Designing a minibinder against a DUF551 protein

The target is the DUF551 domain-containing protein from Wielerella bovis.

Target sequence: MTEQEYEKERVLFEEVFRKVHKSTPNLEHELEHFRMPNDFFPVRYFKPKTHTAYQWWLIGRDEQRREYYLNQSAWISVADRLPEDDESFDGLLGSNRQFYIYAKFVTHWRVTKFYRSRNPETGEYAWTDRIMYKDSRLILNESLVSHWQPEIFPQPPKASE

Starting binder: GPYQYVILKSKLGQTLEGPADKVVERIQEFKPAEVTITKYVDGEKVAIFSSVDEFLDDWEASQ

Co-folded model of the target and the binder:
Amino acid sequence: MTEQEYEKERVLFEEVFRKVHKSTPNLEHELEHFRMPNDFFPVRYFKPKTHTAYQWWLIGRDEQRREYYLNQSAWISVADRLPEDDESFDGLLGSNRQFYIYAKFVTHWRVTKFYRSRNPETGEYAWTDRIMYKDSRLILNESLVSHWQPEIFPQPPKASE
Amino acid sequence: GPYQYVILKSKLGQTLEGPADKVVERIQEFKPAEVTITKYVDGEKVAIFSSVDEFLDDWEASQ
């Protein structure tokens, strides 16, 4: 999220907080916060209870955005099938072919491109960001990837008749 | 010289592996707090580190 997007989320959080806590004395004191220098986001609330609620707000909003995004595209759940279960990818796995994946990185989910690589010695598949052993590679635990999508190539332009 | 290979595993279930120099290049972009780092020299397991700083100290000493 951008700084502007975080600021919009903070405003929404505080609107909901005020509605939920409308009976609270000194309500605006509970919403006092500060921004760390060179810390783009999020802000820090002085009251620990408020800061915990804000952290849960951000987590819930991220999950809501994730659900919205998944519903708008042709994502395939890893629970339904993996690329190795689809004959159209047979012979292409472990090559230069990548898939879009929806994966958890540290604190939030994001879209990235990873290979579905096959270990030639064990036959086991993994999500890796690189396939060449002369370089470092990142391997994600299977539980960190929820969905995948093949790269969809547009059809060539049709010739004029 | 001896071939150094490193496997870094994070608490979050990520594994970063490869030649030691290539892993060092990438690890400086992260500062993962909870990792187990296993060092191999010519295929033999020689050390385990419990932090990035401990591993980087060992790497610098070997240069």
């Amino acid at each position: 999220m951008t700084e502007q997007e975080y600021e919009k989320e903070r405003v929404l959080f505080e609107e909901v907080f005020r509605k939920v806590h409308k009976s609270t004395p000194n309500l605006e004191h509970e919403l006092e916060h500060f921004r760390m220098p060179n810390d783009f986001f999020p802000v820090r609330y002085f009251k620990p209870k408020t800061h915990t609620a804000y952290q849960w707000w951000l987590i819930g909003r991220d999950e809501q955005r994730r659900e919205y995004y998944l519903n708008q595209s042709a994502w395939i759940s890893v629970a339904d099938r993996l690329p190795e279960d689809d004959e159209s990818f047979d012979g292409l796995l472990g090559s230069n072919r990548q898939f879009y994946i929806y994966a958890k990185f540290v604190t939030h989910w994001r879209v990235t491109k990873f290979y579905r690589s096959r270990n030639p010695e064990t036959g086991e598949y993994a999500w890796t960001d690189r396939i060449m052993y002369k370089d470092s590679r990142l391997i994600l635990n299977e539980s960190l990837v929820s969905h995948w999508q093949p790269e969809i190539f547009p059809q060539p332009p049709k010739a004029s008749e | 010289g001896p071939y150094q290979y490193v496997i870094l595993k994070s608490k979050l279930g990520q594994t970063l592996e490869g030649p030691a120099d290539k892993v060092v290049e990438r690890i400086q972009e992260f500062k993962p707090a909870e990792v187990t780092i296993t060092k191999y020299v010519d295929g033999e397991k020689v050390a385990i580190f419990s932090s990035v700083d401990e591993f980087l100290d060992d790497w610098e000493a070997s240069q």

All structures and binding effects here are computed, and none has been tested in the lab.

1. Q: The first variant carries L12F and G13E. The binder's loop residue L12 rests against target V106, while its G13 makes a backbone hydrogen bond with target N141. What would you expect this pair to do to binding, if anything? A: Probably weaken it greatly. No reliable complex is predicted, so the starting design remains the parent. Glutamate may crowd a spot that suits glycine, though either substitution could be responsible.

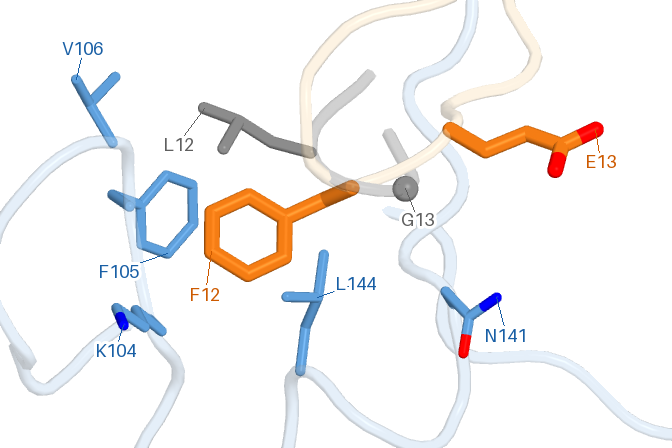
G13E and L12F overlaid on the parent's pose near target V106 and N141, with old side chains gray, new ones orange and target residues blue. In every panel, a dashed line is a polar contact in that particular model; some don't hold up in repeat predictions, and the text doesn't count them.

2. Q: L12F, at the V106 contact, now comes with E17Q. Binder E17, on the second strand, touches target I139 and forms both a backbone hydrogen bond and a salt bridge with R137. Does predicted binding survive intact? A: Yes, and it improves, making this the new parent. F12 still meets V106, and Q17 keeps everything but the salt bridge. Binder L16 gains a contact with target S136. The larger hydrophobic surface of F12 may help, but neither substitution can claim the gain alone. Its tolerance here casts suspicion on G13E in variant 1.

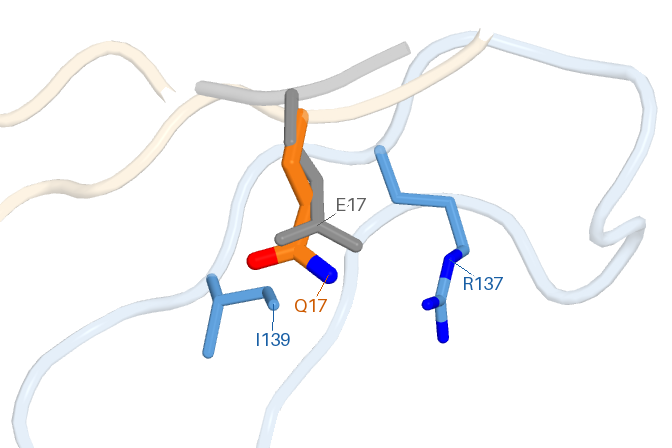
E17Q beside target R137 and I139.

3. Q: Next come F12Y and Q14Y. The parent's F12 lies against V106, and its Q14 only grazes target F105, V106, L138, I139, L140 and L144. Can you tell me whether predicted binding gets worse or better? A: Most likely neither, so the parent stays. Y12 keeps the V106 contact, Y14 settles against L138, and binder L16 trades S136 for L138. Both tyrosines seem to fit these hydrophobic surroundings without a net benefit.

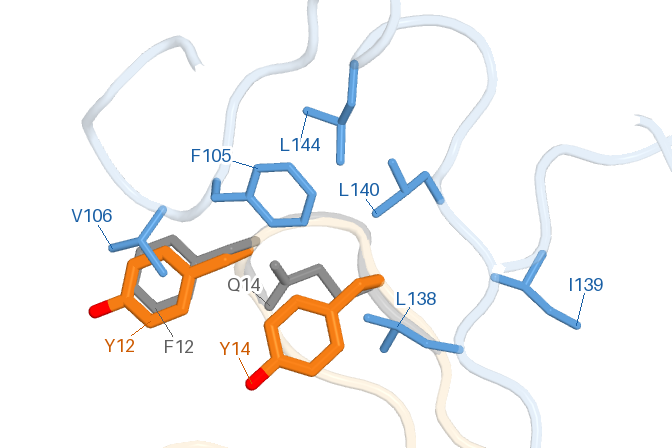
Q14Y and F12Y with target F105, V106, L138, I139, L140 and L144.

4. Q: Q14Y, at that lightly touching position, is paired with R26T. Binder R26, on the first helix, forms a salt bridge with target D129, hydrogen-bonds to the S136 backbone and sits near the like-charged R130. What do you expect for binding strength? A: Probably a steep drop, with no dependable pose. Since Y14 is tolerated in variant 3, the likelier cause is threonine, which lacks arginine's reach and charge.

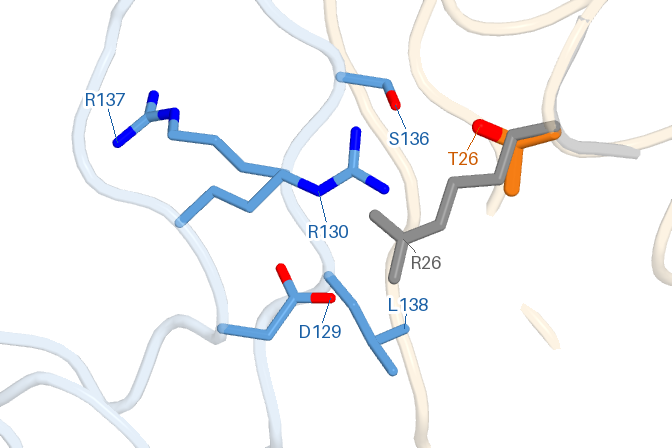
R26T overlaid on the parent's pose near target D129, R130 and S136.

5. Q: F12L returns the V106 contact to leucine, and R26H replaces the arginine linking D129 and S136. Does modelled binding hold up? A: No, it weakens sharply, and the binder cannot be placed with confidence. Leucine serves at position 12 in the starting design, which points toward histidine, a shorter and mostly uncharged partner for D129.

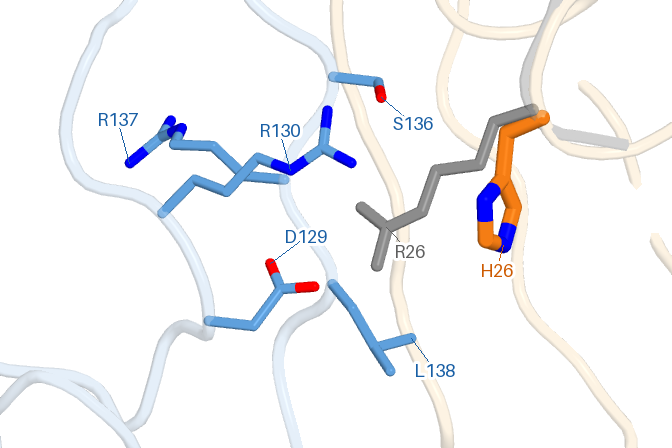
R26H superimposed on the parent's pose beside target D129, R130 and S136.

6. Q: Q17N shortens the binder residue that pairs with R137 and touches I139, while R26W puts an indole at the D129 salt bridge. Is binding predicted to get worse or better? A: Much worse, most likely, as no convincing complex emerges. Tryptophan cannot form a salt bridge, and asparagine generally suits strands less well than glutamine, so both could contribute.

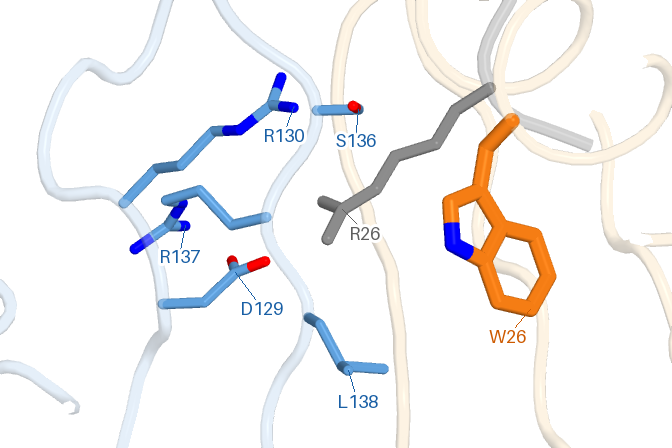
R26W laid onto the parent's pose near target D129, R130 and S136.

7. Q: This variant combines Q14E and P19I. Binder Q14 brushes the hydrophobic patch around L138, and P19 leans on target K134. What would you expect them to do to binding? A: Probably weaken it severely. The model finds no trustworthy pose. A charge beside hydrophobic residues may be costly, as may losing proline's backbone constraint, and the two effects cannot be separated.

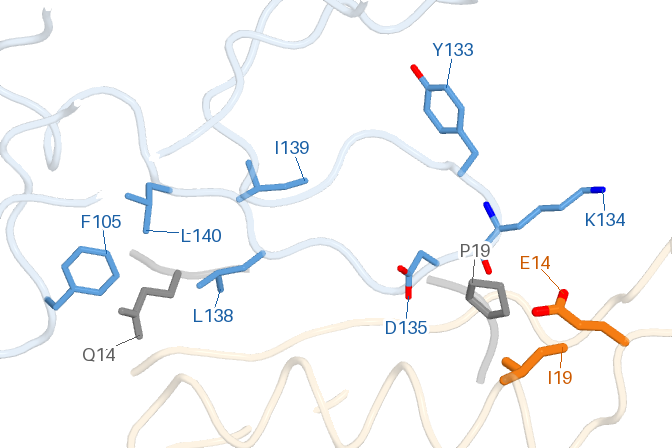
Q14E and P19I overlaid on the parent's pose near target F105, K134, L138 and L140.

8. Q: F12W enlarges the ring against V106, and L16F enlarges the binder's strand residue touching S136. Does predicted binding come through intact? A: No, it falls steeply, leaving the binder's position uncertain. Position 12 accepts phenylalanine and tyrosine, but tryptophan may be too bulky. Alternatively, a rigid ring at 16 may disturb the strand.

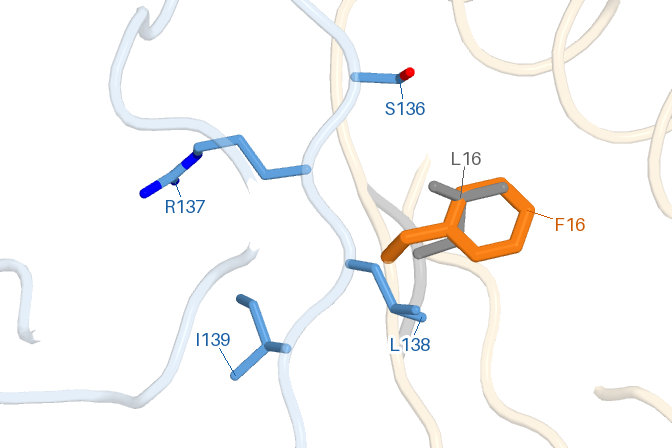
L16F placed on the parent's pose beside target S136, R137, L138 and I139.

9. Q: G13S adds a side chain where the binder's backbone bonds to N141, and V23I enlarges a helix residue that just reaches S136. Do you expect worse or better binding? A: Far worse, most likely, with no reliable pose. Both variants that replace G13 fare this way, hinting that the site needs glycine's small size or backbone freedom, though V23I could also matter.

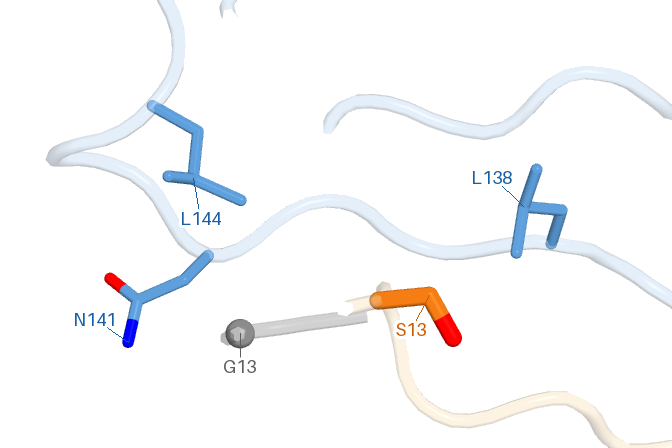
G13S overlaid on the parent's pose near target L138, N141 and L144.

10. Q: Q14Y, at the glancing contact with L138, now joins R26W, which replaces the binder's link to D129 and S136. What should this do to binding, if anything? A: Probably weaken it greatly, since no credible complex forms in the model. Given variant 3, tryptophan is the stronger suspect, being bulky and unable to balance the charge of D129.

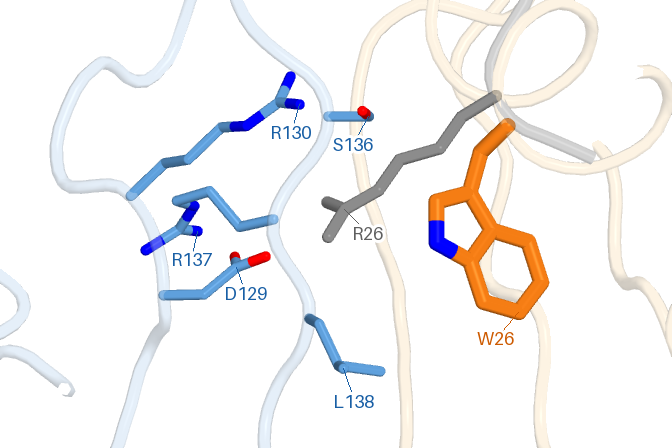
R26W superimposed on the parent's pose with target D129, R130, S136 and L138.

11. Q: Here the substitutions are L16D and K22R. Binder L16 touches S136, while K22, on the first helix, lies against target D135 and S136. Does binding survive in the prediction? A: No, it weakens drastically, and no pose is dependable. Aspartate is a poor strand former and puts charge in a hydrophobic residue's place. K22R preserves charge, but that does not clear it.

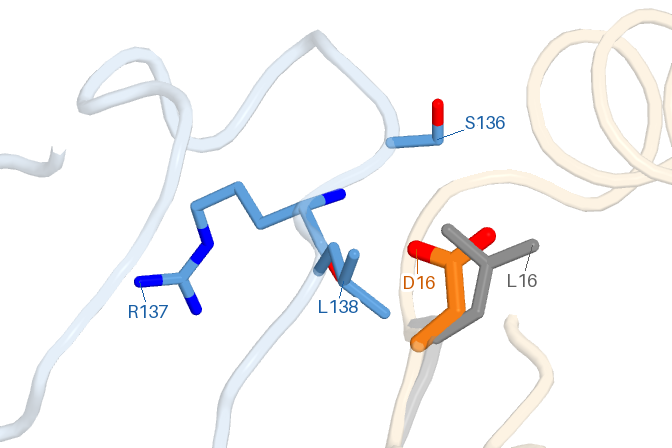
L16D laid onto the parent's pose near target S136, R137 and L138.

12. Q: L16N and R26S alter both the binder leucine touching S136 and the arginine bonded to S136 and D129. Does modelled binding get worse or better? A: Much worse, most likely. The complex is not confidently predicted. Serine is neutral and probably too short to bridge these partners, while asparagine gives up leucine's hydrophobic bulk.

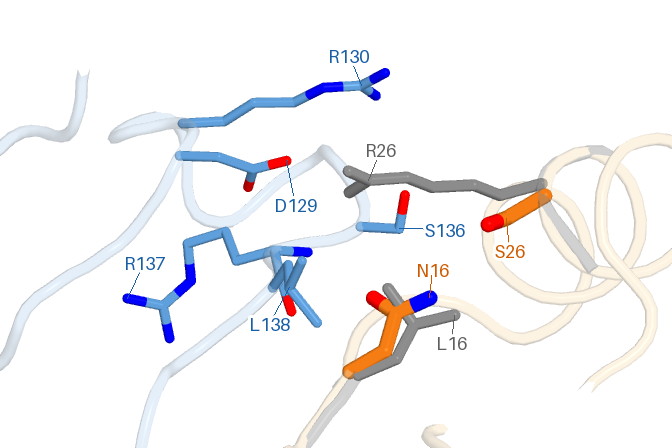
R26S and L16N overlaid on the parent's pose near target D129, S136 and L138.

13. Q: L16W and Q17I change neighbors on the binder's second strand, where L16 meets S136 and Q17 meets R137 and I139. What effect on binding would you expect? A: Probably a large loss, with no convincing pose. Isoleucine ordinarily suits a strand and could keep the backbone bond, so crowding by tryptophan is plausible, though untested alone.

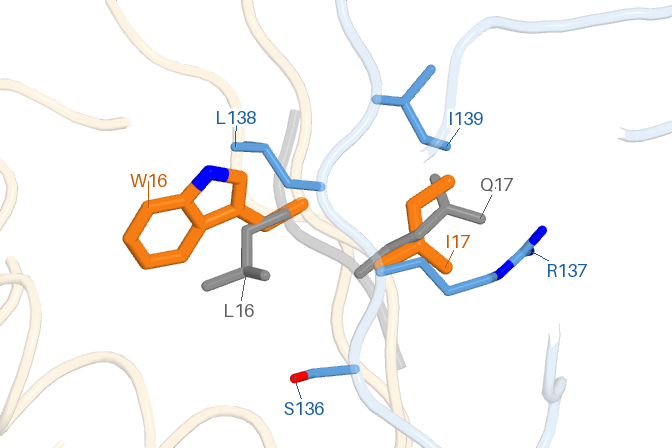
Q17I and L16W placed on the parent's pose beside target S136, R137, L138 and I139.

14. Q: K22I and V23I sit side by side in the binder's helix, with K22 against D135 and S136, and V23 skimming S136. Is predicted binding preserved? A: No, it deteriorates badly, and the binder has no reliable placement. A branched hydrophobic residue may suit this polar target loop less well than flexible lysine. V23I, shared with variant 9, is another candidate.

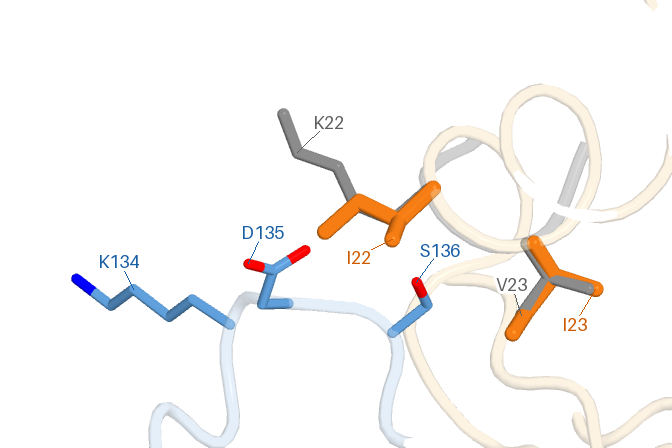
K22I and V23I overlaid on the parent's pose near target K134, D135 and S136.

15. Q: P19Y replaces the binder proline on K134, and K22R replaces the lysine on D135 and S136. Can you say whether binding is likely to get worse or better? A: Far worse, most likely, with no trustworthy complex. As in variant 7, losing proline may reshape the stretch leading into the helix. Arginine's broader tip could also fit poorly.

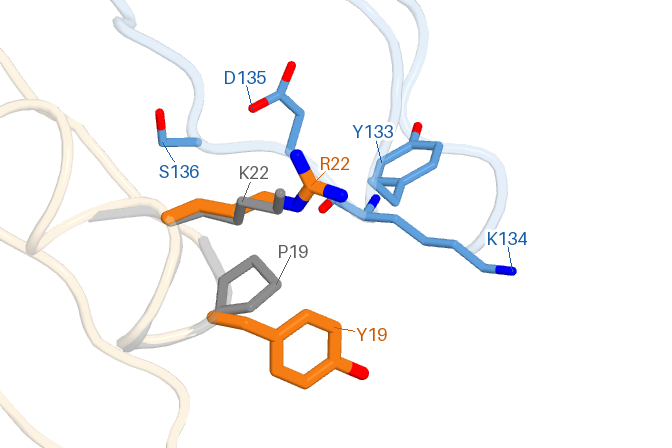
K22R and P19Y superimposed on the parent's pose near target Y133, K134, D135 and S136.

16. Q: P32F changes a binder loop, and I48T changes its fourth strand. Neither original residue makes a lasting contact with the target. What would you expect for binding, if anything? A: Probably stronger binding, and this becomes the parent. F32 only brushes target L138, and T48 makes no consistent contact. Elsewhere on the binder, F30 now rests on L138, R26 and the K22 backbone each gain a hydrogen bond to S136, and L16 loses its S136 contact. The helix may be settling more favorably, though which substitution causes this is unknown.

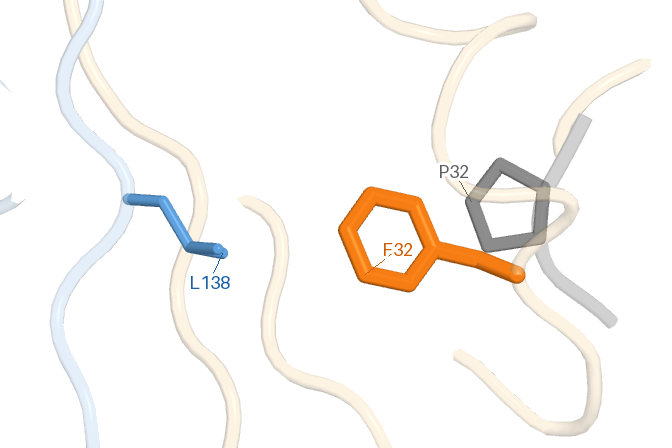
P32F beside target L138.

17. Q: The next pair is T15Q and R26K. Binder T15 makes a backbone hydrogen bond with I139. In this parent, R26 forms its D129 salt bridge, lies against R130 and makes two hydrogen bonds to S136. Does predicted binding survive intact? A: No, it weakens sharply, leaving no dependable pose, and the parent stays. Lysine keeps the charge but may not reproduce arginine's forked hydrogen bonding. Losing strand-friendly threonine could also hurt.

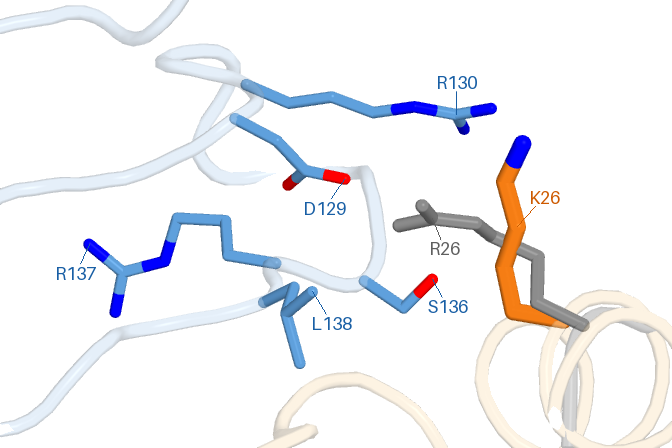
R26K overlaid on the parent's pose near target D129, R130 and S136.

18. Q: R26F replaces the binder arginine contacting D129, R130 and S136, while F32L shrinks the residue grazing L138. Is binding expected to get worse or better? A: Much worse, most likely, with no reliable complex. Phenylalanine offers neither charge nor side-chain hydrogen bonds, which seems a greater loss than the light contact at 32.

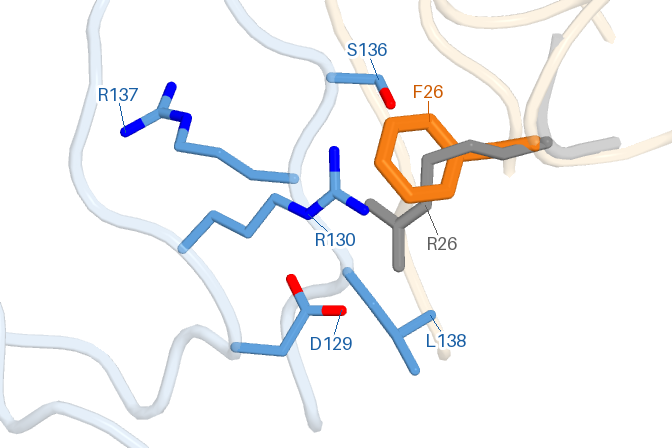
R26F laid onto the parent's pose near target D129, R130, S136 and L138.

The best design is variant 16, carrying L12F, E17Q, P32F and I48T. It is predicted to bind far better than the starting design, with a confidently modelled interface.

Final binder: GPYQYVILKSKFGQTLQGPADKVVERIQEFKFAEVTITKYVDGEKVATFSSVDEFLDDWEASQ

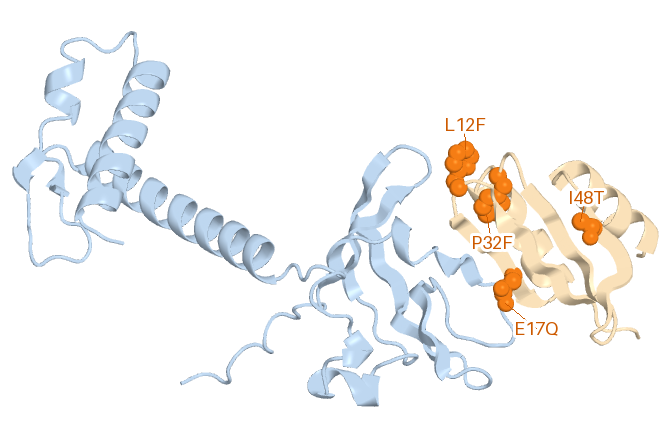
The final complex, with the target pale blue, the binder pale orange and side chains that differ from the start as orange spheres.

So what does this target want? The predictions favor a binder strand whose backbone pairs with the target, G13 with N141, T15 with I139 and Q17 with R137. Position 17 can do without its salt bridge. Hydrophobic contacts complete this surface, with phenylalanine or perhaps tyrosine at 12 against V106, and F30 against L138. Along the target's polar loop, the models favor P19 on K134, lysine at 22 against D135 and S136, and arginine at 26 to reach both D129 and S136.

The predictions argue most consistently against replacing R26, since every variant doing so loses its pose, even with lysine. They also discourage a side chain at 13, aromatic or polar replacements for L16, and changes to P19, K22 or V23. Because substitutions always come in pairs, each warning is an inference. Finally, positions with little target contact deserve attention, as the favored F32 and T48 pair shows.